The target is a YnfU family zinc-binding protein from the Brucella/Ochrobactrum group. The site combines a helical face, where hydrophobic side chains lie among arginine and lysine, with neighbouring strands and loops that offer backbone hydrogen bonds.

Target sequence: MFEKQIIGVTCPKCGSQIEQTIAWLKSNDKVICPGCGTDFTINSERLSAGLKKAEEAFSKLRKSREL

The binder is a nanobody, which starts as: EVQLVESGGGLVQPGGSLRLSCAASGRGYYILFMAWYRQAPGKGRELVAGILLDGITGYADSVKGRFTISRDNAKNTLYLQMNSLRPEDTAVYYCVAYAVQLVKIPGDDDDDDDYWGQGTLVTVSS

Here is the predicted structure of the unmutated complex.
Amino acid sequence: MFEKQIIGVTCPKCGSQIEQTIAWLKSNDKVICPGCGTDFTINSERLSAGLKKAEEAFSKLRKSREL
Amino acid sequence: EVQLVESGGGLVQPGGSLRLSCAASGRGYYILFMAWYRQAPGKGRELVAGILLDGITGYADSVKGRFTISRDNAKNTLYLQMNSLRPEDTAVYYCVAYAVQLVKIPGDDDDDDDYWGQGTLVTVSS
Repeated sequence: MFEKQIIGVTCPKCGSQIEQTIAWLKSNDKVICPGCGTDFTINSERLSAGLKKAEEAFSKLRKSREL
Repeated sequence: EVQLVESGGGLVQPGGSLRLSCAASGRGYYILFMAWYRQAPGKGRELVAGILLDGITGYADSVKGRFTISRDNAKNTLYLQMNSLRPEDTAVYYCVAYAVQLVKIPGDDDDDDDYWGQGTLVTVSS
């Protein structure tokens, strides 16, 4: 559902914003900052679990654009 | 952690309107879903409205057509516009966020993934 959404990840060393799709972040838990070259780890499993939890909560609501 | 601060509650007559606000803050967290819950006296918490990461909104049947959820991404603020208020809408309204810490912090346990504000009281009475 959110796979093509682009979100910003803040580099823990230099503070640069690294924009990536949610699909990429779910599949790639290692990131190298293009600004400073440091590597860091993404919580890919937590991201996936959080998105699932959000979708489950939302499923209890009537979407505004559906008839 | 994510901090949520609600405002905009108060006393209003039936048929009236209120706009609730929820300011969200939190370094290192990404909000995946925001929602309003409410809890009437002596009852459980009820999901009222939600907004997904991609901006799709949803509503409980009891409020659809009367309430509008929106989010200002620049201000990181969630809103609930409540129109045509009824006495049964009387409740404490809570802002809720499901959020994730995207970057792993070495040597730390995972935090909770749902965050709640303190609540703001809405009273609809003659």

All structures here are predicted, and every verdict on binding is computed from them rather than measured. Residues are numbered sequentially along each chain, not by an antibody scheme. Replacements are always in the binder, and each mutant is built on and compared with the current lead, initially the starting design.

What does D113F do in CDR3?

Result: Predicted affinity increases, and this mutant becomes the current lead. Asp113 only grazes target Lys53, whereas Phe113 lies against target Arg46, Ala49, Gly50 and Lys53. The small alanine and glycine probably leave room for a ring on the helix surface. The backbone of binder Asp112 also gains a hydrogen bond to target Arg46.

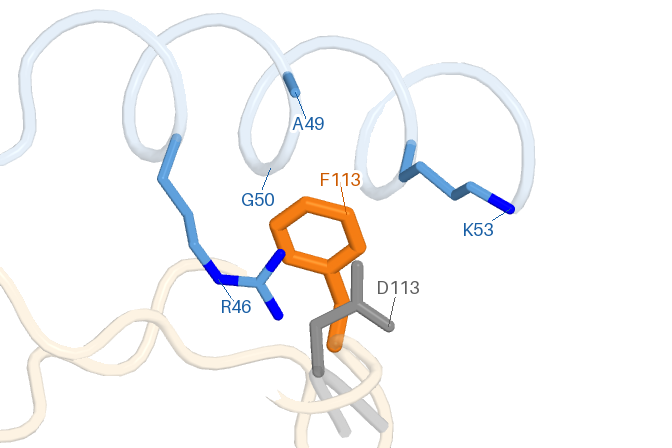
D113F, with the old side chain gray, the new one orange, and target Arg46, Ala49, Gly50 and Lys53 blue. Here and below, any dashes link polar atoms that lie close in one sampled model; the discussion ignores those that don't recur across predictions.

How does Y98L, also in CDR3, fare?

Result: Predicted binding is about the same, so the current lead stays. Tyr98 contacts target Lys53 and Ala57, while Leu98 contacts Lys53 and Ala54, apparently an even trade in this setting.

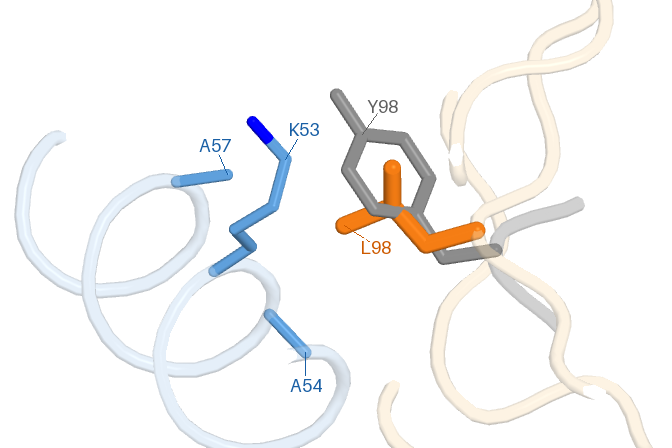
Y98L beside target Lys53, Ala54 and Ala57.

What happens with D54T + Y98L + D114W?

Result: The modelled interaction gets stronger, and all three replacements are carried forward. In CDR2, Thr54 touches target Phe2 as aspartate did. In CDR3, Leu98 settles on target Gly50, Lys53 and Ala54, while Trp114 reaches target Ala57 from a position that had no stable contact. Tryptophan may cover the spot that Tyr98 vacates, but this mutant cannot apportion credit.

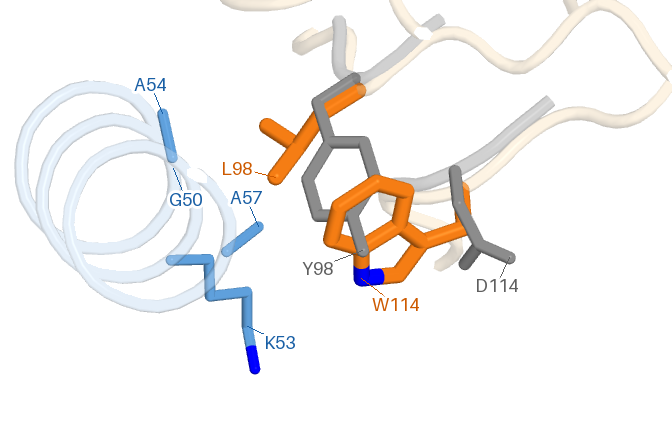
Y98L and D114W with target Gly50, Lys53, Ala54 and Ala57.

What comes of moving the side-chain branch with L98I?

Result: Predicted affinity hardly moves, and Leu98 is retained. Isoleucine keeps target Lys53 and Ala54 but misses Gly50. Elsewhere, binder Leu32 loses target Leu47, while binder Tyr30 gains hydrogen bonds to the backbone of target Gly8 and Thr10. These shifts may offset one another.

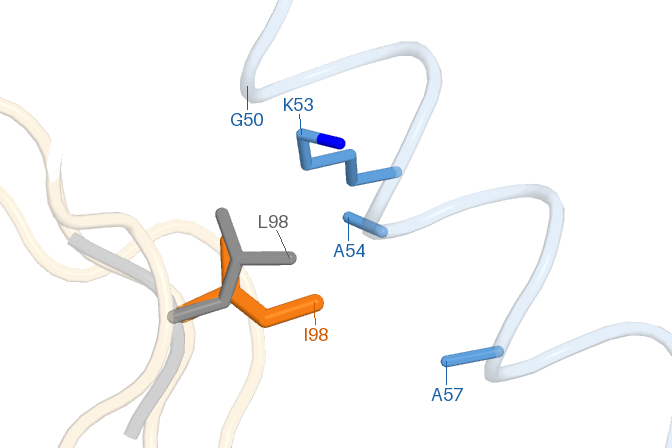
L98I near target Gly50, Lys53, Ala54 and Ala57.

What is the effect of L52G in CDR2?

Result: The replacement is predicted to impair binding and is dropped. Leu52 rests against target Phe2, Ala54 and Phe58, whereas glycine makes no lasting contact. Other contacts go too, including the backbone hydrogen bond between binder Thr57 and target Ser64. Leucine probably both fills a hydrophobic space and steadies the loop.

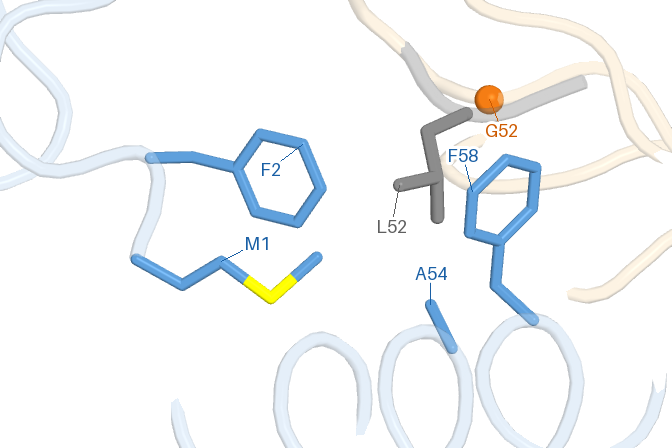
L52G with target Met1, Phe2, Ala54 and Phe58.

How does the interface respond to L32H in CDR1?

Result: Predicted affinity decreases sharply, so Leu32 stays. Leucine contacts target Leu47, Gly50 and Leu51, and histidine retains only Leu51. Its polar ring seems poorly suited to this oily stretch of helix.

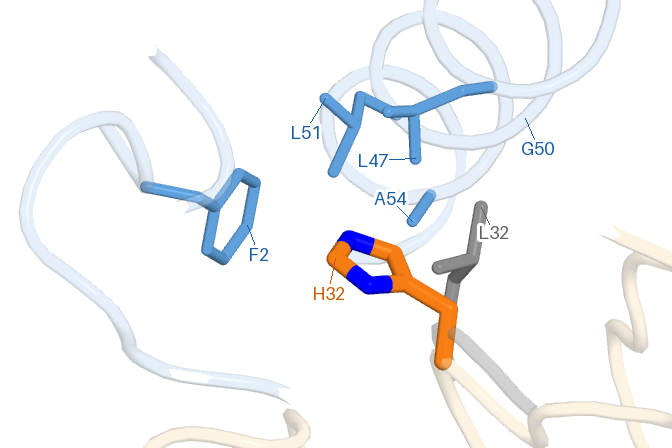
L32H among target Phe2, Leu47, Gly50, Leu51 and Ala54.

What about L32Q at the same position?

Result: The modelled interaction gets much weaker, and the mutant is set aside. Glutamine still touches target Gly50 and Leu51, and exchanges packing against target Leu47 for a hydrogen bond to its backbone. That bond probably fails to repay the cost of taking a polar amide out of water.

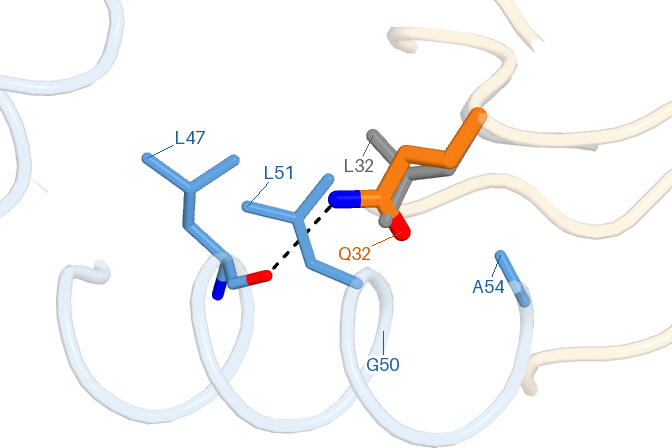
L32Q beside target Leu47, Gly50, Leu51 and Ala54.

How does F33V + L52V + G58K, spanning CDR1 and CDR2, compare?

Result: Predicted affinity decreases, and none of the three is kept. Val33 holds target Ala54 but lacks phenylalanine's reach to Ala57 and Phe58. Val52 holds target Phe58 but loses Phe2 and Ala54. Where Gly58 made only glancing contact, Lys58 hydrogen-bonds to the backbone of target Leu61 but brings its positive charge near target Arg65. Lost packing and repulsion could both contribute.

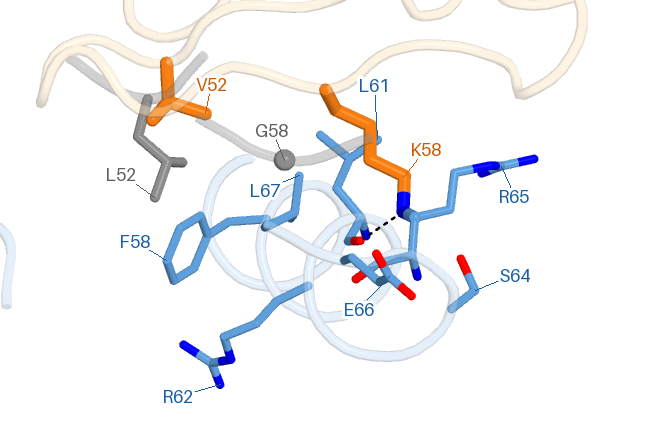
G58K and L52V with target residues including Phe58, Leu61, Arg62 and Arg65.

What does Q101L do in CDR3?

Result: The modelled interaction is essentially unchanged, and Gln101 remains. Either side chain merely brushes target Asn43 and Arg46, so the added hydrophobic surface probably has little to bury itself against.

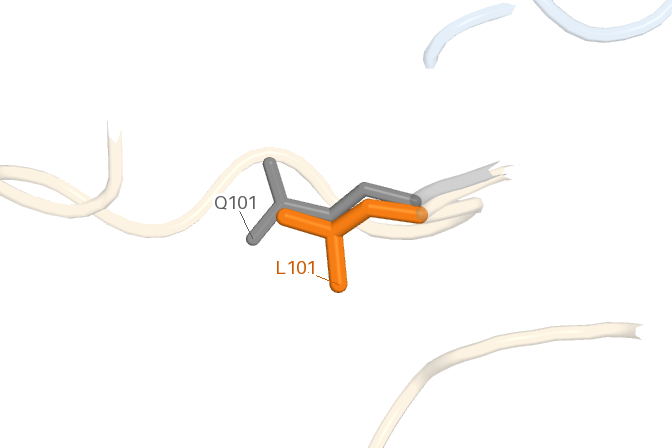
Q101L, with no target residue close enough to be drawn.

What follows from L32Y + K104L + F113D?

Result: The combination is predicted to impair binding severely and is discarded. Tyr32 touches the same target residues as leucine. Leu104, in CDR3, preserves lysine's backbone hydrogen bond with target Thr41 and its packing on Thr41 and Asn43. Asp113, however, gives up the whole helical patch that phenylalanine covered. That reversal of an earlier gain probably contributes, though the other replacements may carry costs too.

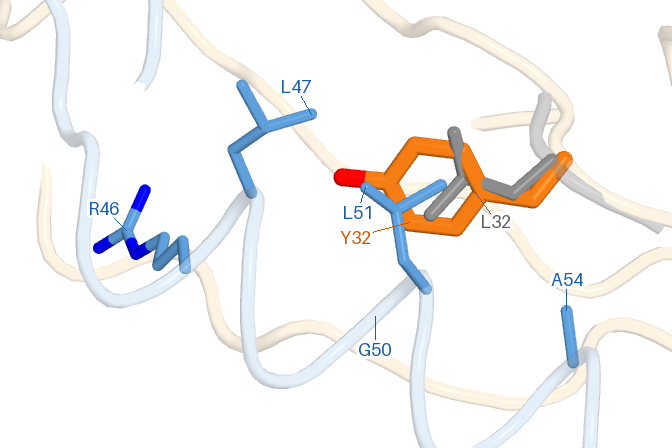
L32Y near target Arg46, Leu47, Gly50, Leu51 and Ala54.

What is the effect of L53I in CDR2?

Result: This replacement is predicted to improve binding and joins the current lead. Ile53 keeps target Phe2 and Gln5 and loses Ile22, so its own contacts do not explain the gain. The benefit may be indirect, since binder Tyr30 now lies against target Val9 and hydrogen-bonds to the backbone of target Gly8 and Thr10.

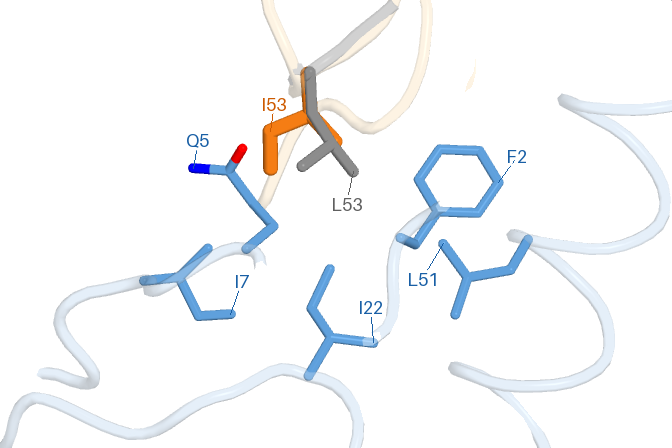
L53I among target Phe2, Gln5, Ile7, Ile22 and Leu51.

What happens when T54D restores the starting residue next door?

Result: The modelled interaction gets weaker, so Thr54 stays. Threonine here touches target Phe2 and Gln5, while aspartate touches only Phe2, and binder Ile53 loses Gln5 as well. A neutral side chain with a methyl group probably suits the edge of the target's aromatic ring better than a carboxylate does.

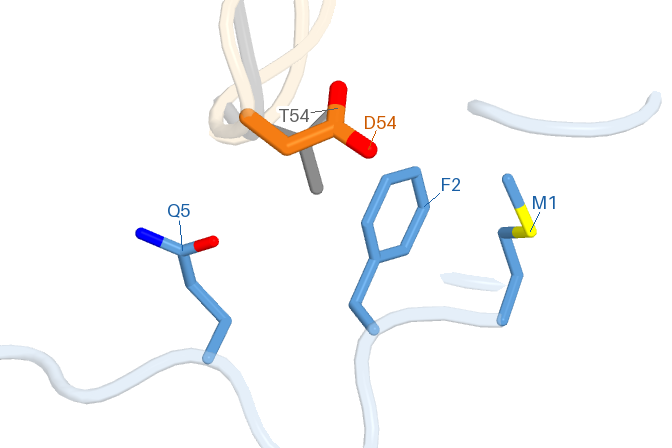
T54D beside target Met1, Phe2 and Gln5.

How does another return to the start, L98Y, fare?

Result: Predicted affinity decreases, and Leu98 is kept. Both residues contact target Gly50, Lys53 and Ala54. With tyrosine, however, binder Leu32, Ile53 and Phe113 lose target Leu47, Gln5 and Arg46 respectively, although binder Asp112 gains salt bridges. Because Y98L alone was neutral earlier, the preference seems to depend on context, perhaps on Trp114 now sharing this helix.

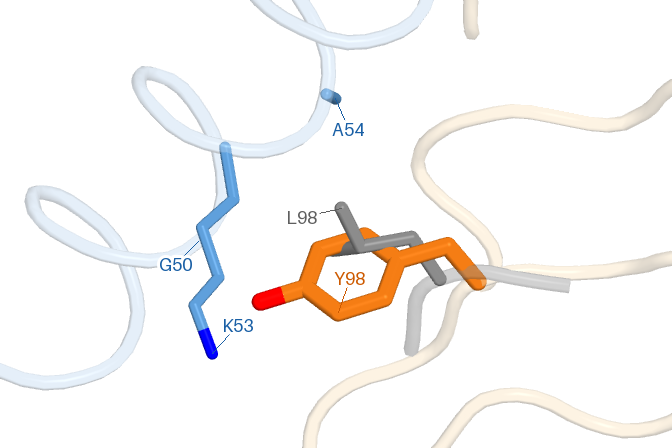
L98Y with target Gly50, Lys53 and Ala54.

What does T54N + V103Y + D112G bring?

Result: The set is predicted to impair binding and is not adopted. Asn54 loses target Gln5. In CDR3, Tyr103 adds target Val9 and Thr10 to valine's contacts with Pro12 and Phe40, and the Gly112 backbone bonds to target Arg46, which aspartate only skimmed. Yet binder Lys104 loses its backbone pairing with target Thr41. The bulky tyrosine may displace the loop, though its effect is not isolated.

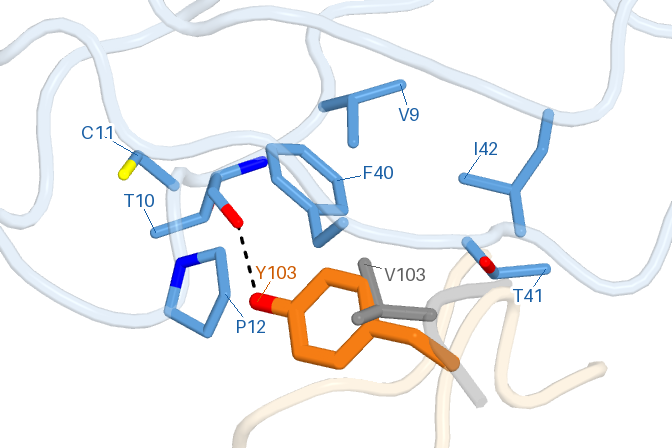
V103Y with target residues including Val9, Thr10, Pro12, Phe40 and Thr41.

How does Y30V in CDR1 compare?

Result: Predicted affinity holds about level, and Tyr30 stays. Valine touches target Ile7 in place of Val9 and gives up the hydrogen bonds to target Gly8 and Thr10. New CDR3 contacts, including a salt bridge from binder Asp111 to target Arg46, may compensate. Tyrosine's hydrogen bonds thus appear dispensable.

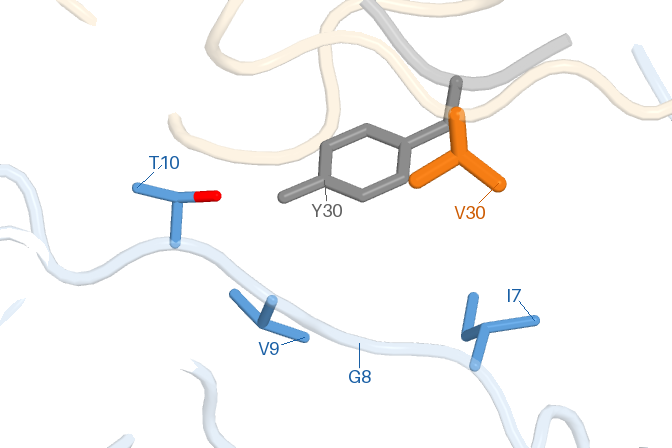
Y30V along target Ile7, Gly8, Val9 and Thr10.

What happens with G50A + I53A + D112A?

Result: The modelled interaction gets far weaker, and the current lead stands. In CDR2, Ala50 is as marginal to target Phe58 and Leu61 as glycine was, while Ala53 loses target Gln5 and scarcely reaches Phe2. Ala112 gives up only a faint contact with target Arg46. Binder Tyr30 also exchanges its strand contacts for target Ile22. Lost packing at position 53 is a plausible cause, but the replacements are not tested separately.

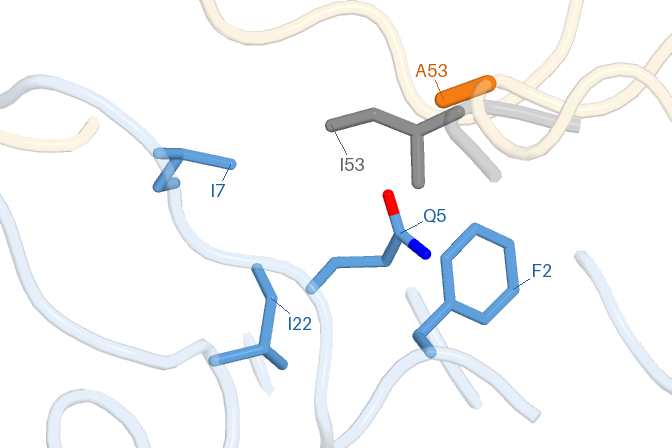
I53A near target Phe2, Gln5, Ile7 and Ile22.

What does L52V do on its own?

Result: Predicted affinity decreases, so Leu52 remains. Valine still meets target Phe2 and Phe58 but no longer Ala54. Together with the glycine mutant, this suggests that the position needs leucine's reach as well as its hydrophobicity.

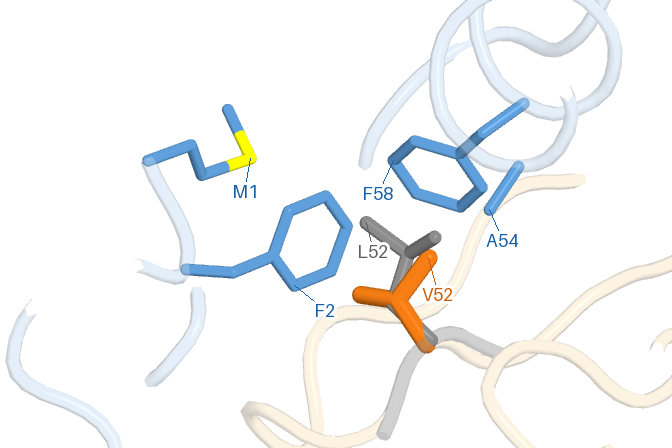
L52V with target Met1, Phe2, Ala54 and Phe58.

How does L32F + F33L + Y59H fare?

Result: Predicted binding shows little change, and the replacements are not carried forward. Phe32 keeps target Leu47 and Leu51 and trades Gly50 for Ile22. Leu33 retains only target Ala54. In CDR2, His59 loses target Ser64 but preserves the backbone bond with target Arg62. Tolerance of phenylalanine here suggests that polarity, more than size, counted against His32 and Gln32.

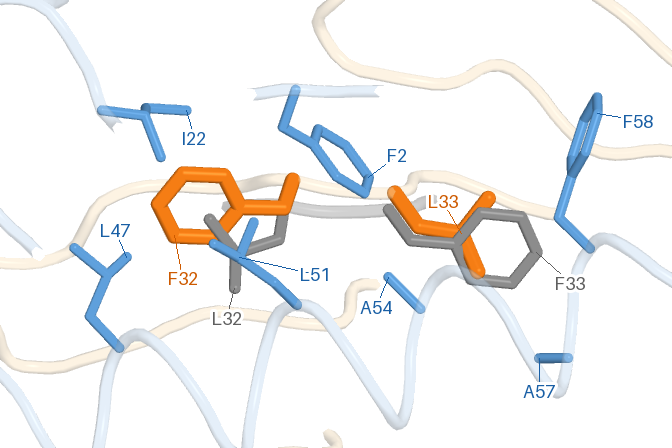
L32F and F33L with target residues including Ile22, Leu47, Leu51, Ala54 and Phe58.

What is the effect of F33L alone?

Result: The modelled interaction is about as strong as before, and Phe33 stays. Leucine keeps target Ala54 while losing Ala57 and Phe58. Those contacts may matter little because binder Trp114 and Leu52, respectively, also cover these residues.

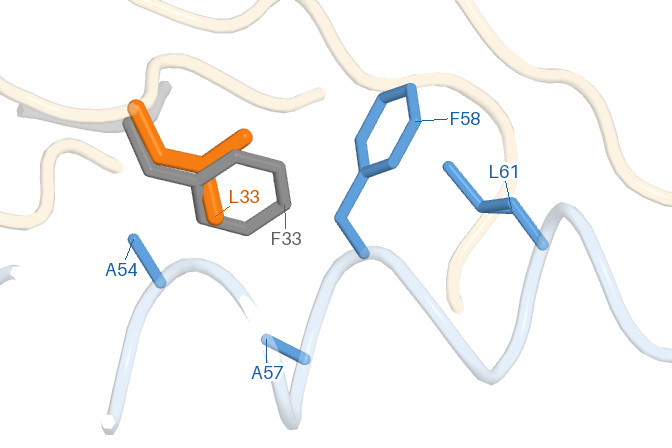
F33L beside target Ala54, Ala57, Phe58 and Leu61.

The best design overall carries L53I + D54T + Y98L + D113F + D114W. Its predicted binding is far stronger than that of the start, and its interface is modelled with confidence.

Final sequence: EVQLVESGGGLVQPGGSLRLSCAASGRGYYILFMAWYRQAPGKGRELVAGILITGITGYADSVKGRFTISRDNAKNTLYLQMNSLRPEDTAVYYCVALAVQLVKIPGDDDDDFWYWGQGTLVTVSS

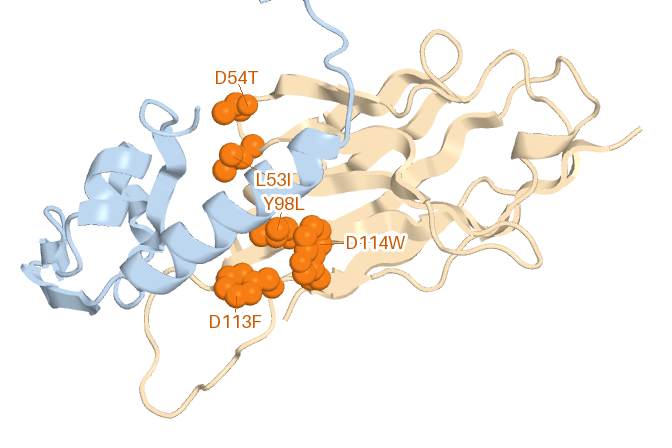
The final complex, with the target pale blue, the binder pale orange and the side chains that differ from the start as orange spheres.

For this target, the predictions favor well-fitted hydrophobic cover of the helical face. Binder position 32 needs a nonpolar side chain against target Leu47 and Leu51, with leucine serving and phenylalanine tolerated in combination. Binder Phe113 suits the surface over target Ala49 and Gly50. Leucine or isoleucine fits binder position 98 alongside Trp114, whose own contribution is never isolated. Around target Phe2, the favored CDR2 residues are Leu52, which also reaches target Ala54 and Phe58, followed by the beta-branched Ile53 and Thr54.

The favored models also keep backbone hydrogen bonds on either side of this core, from binder Thr57 and Tyr59 to target Ser64 and Arg62, and from binder Leu102 and Lys104 to target Asn43 and Thr41. The binder accepts valine at position 30 and leucine at 33 or 101 with little predicted effect. The predictions argue against polar residues at 32, shorter side chains at 52 and aspartate at 54 or 113. Less directly, they also argue against trimming position 53 or adding contacts at the expense of backbone pairing.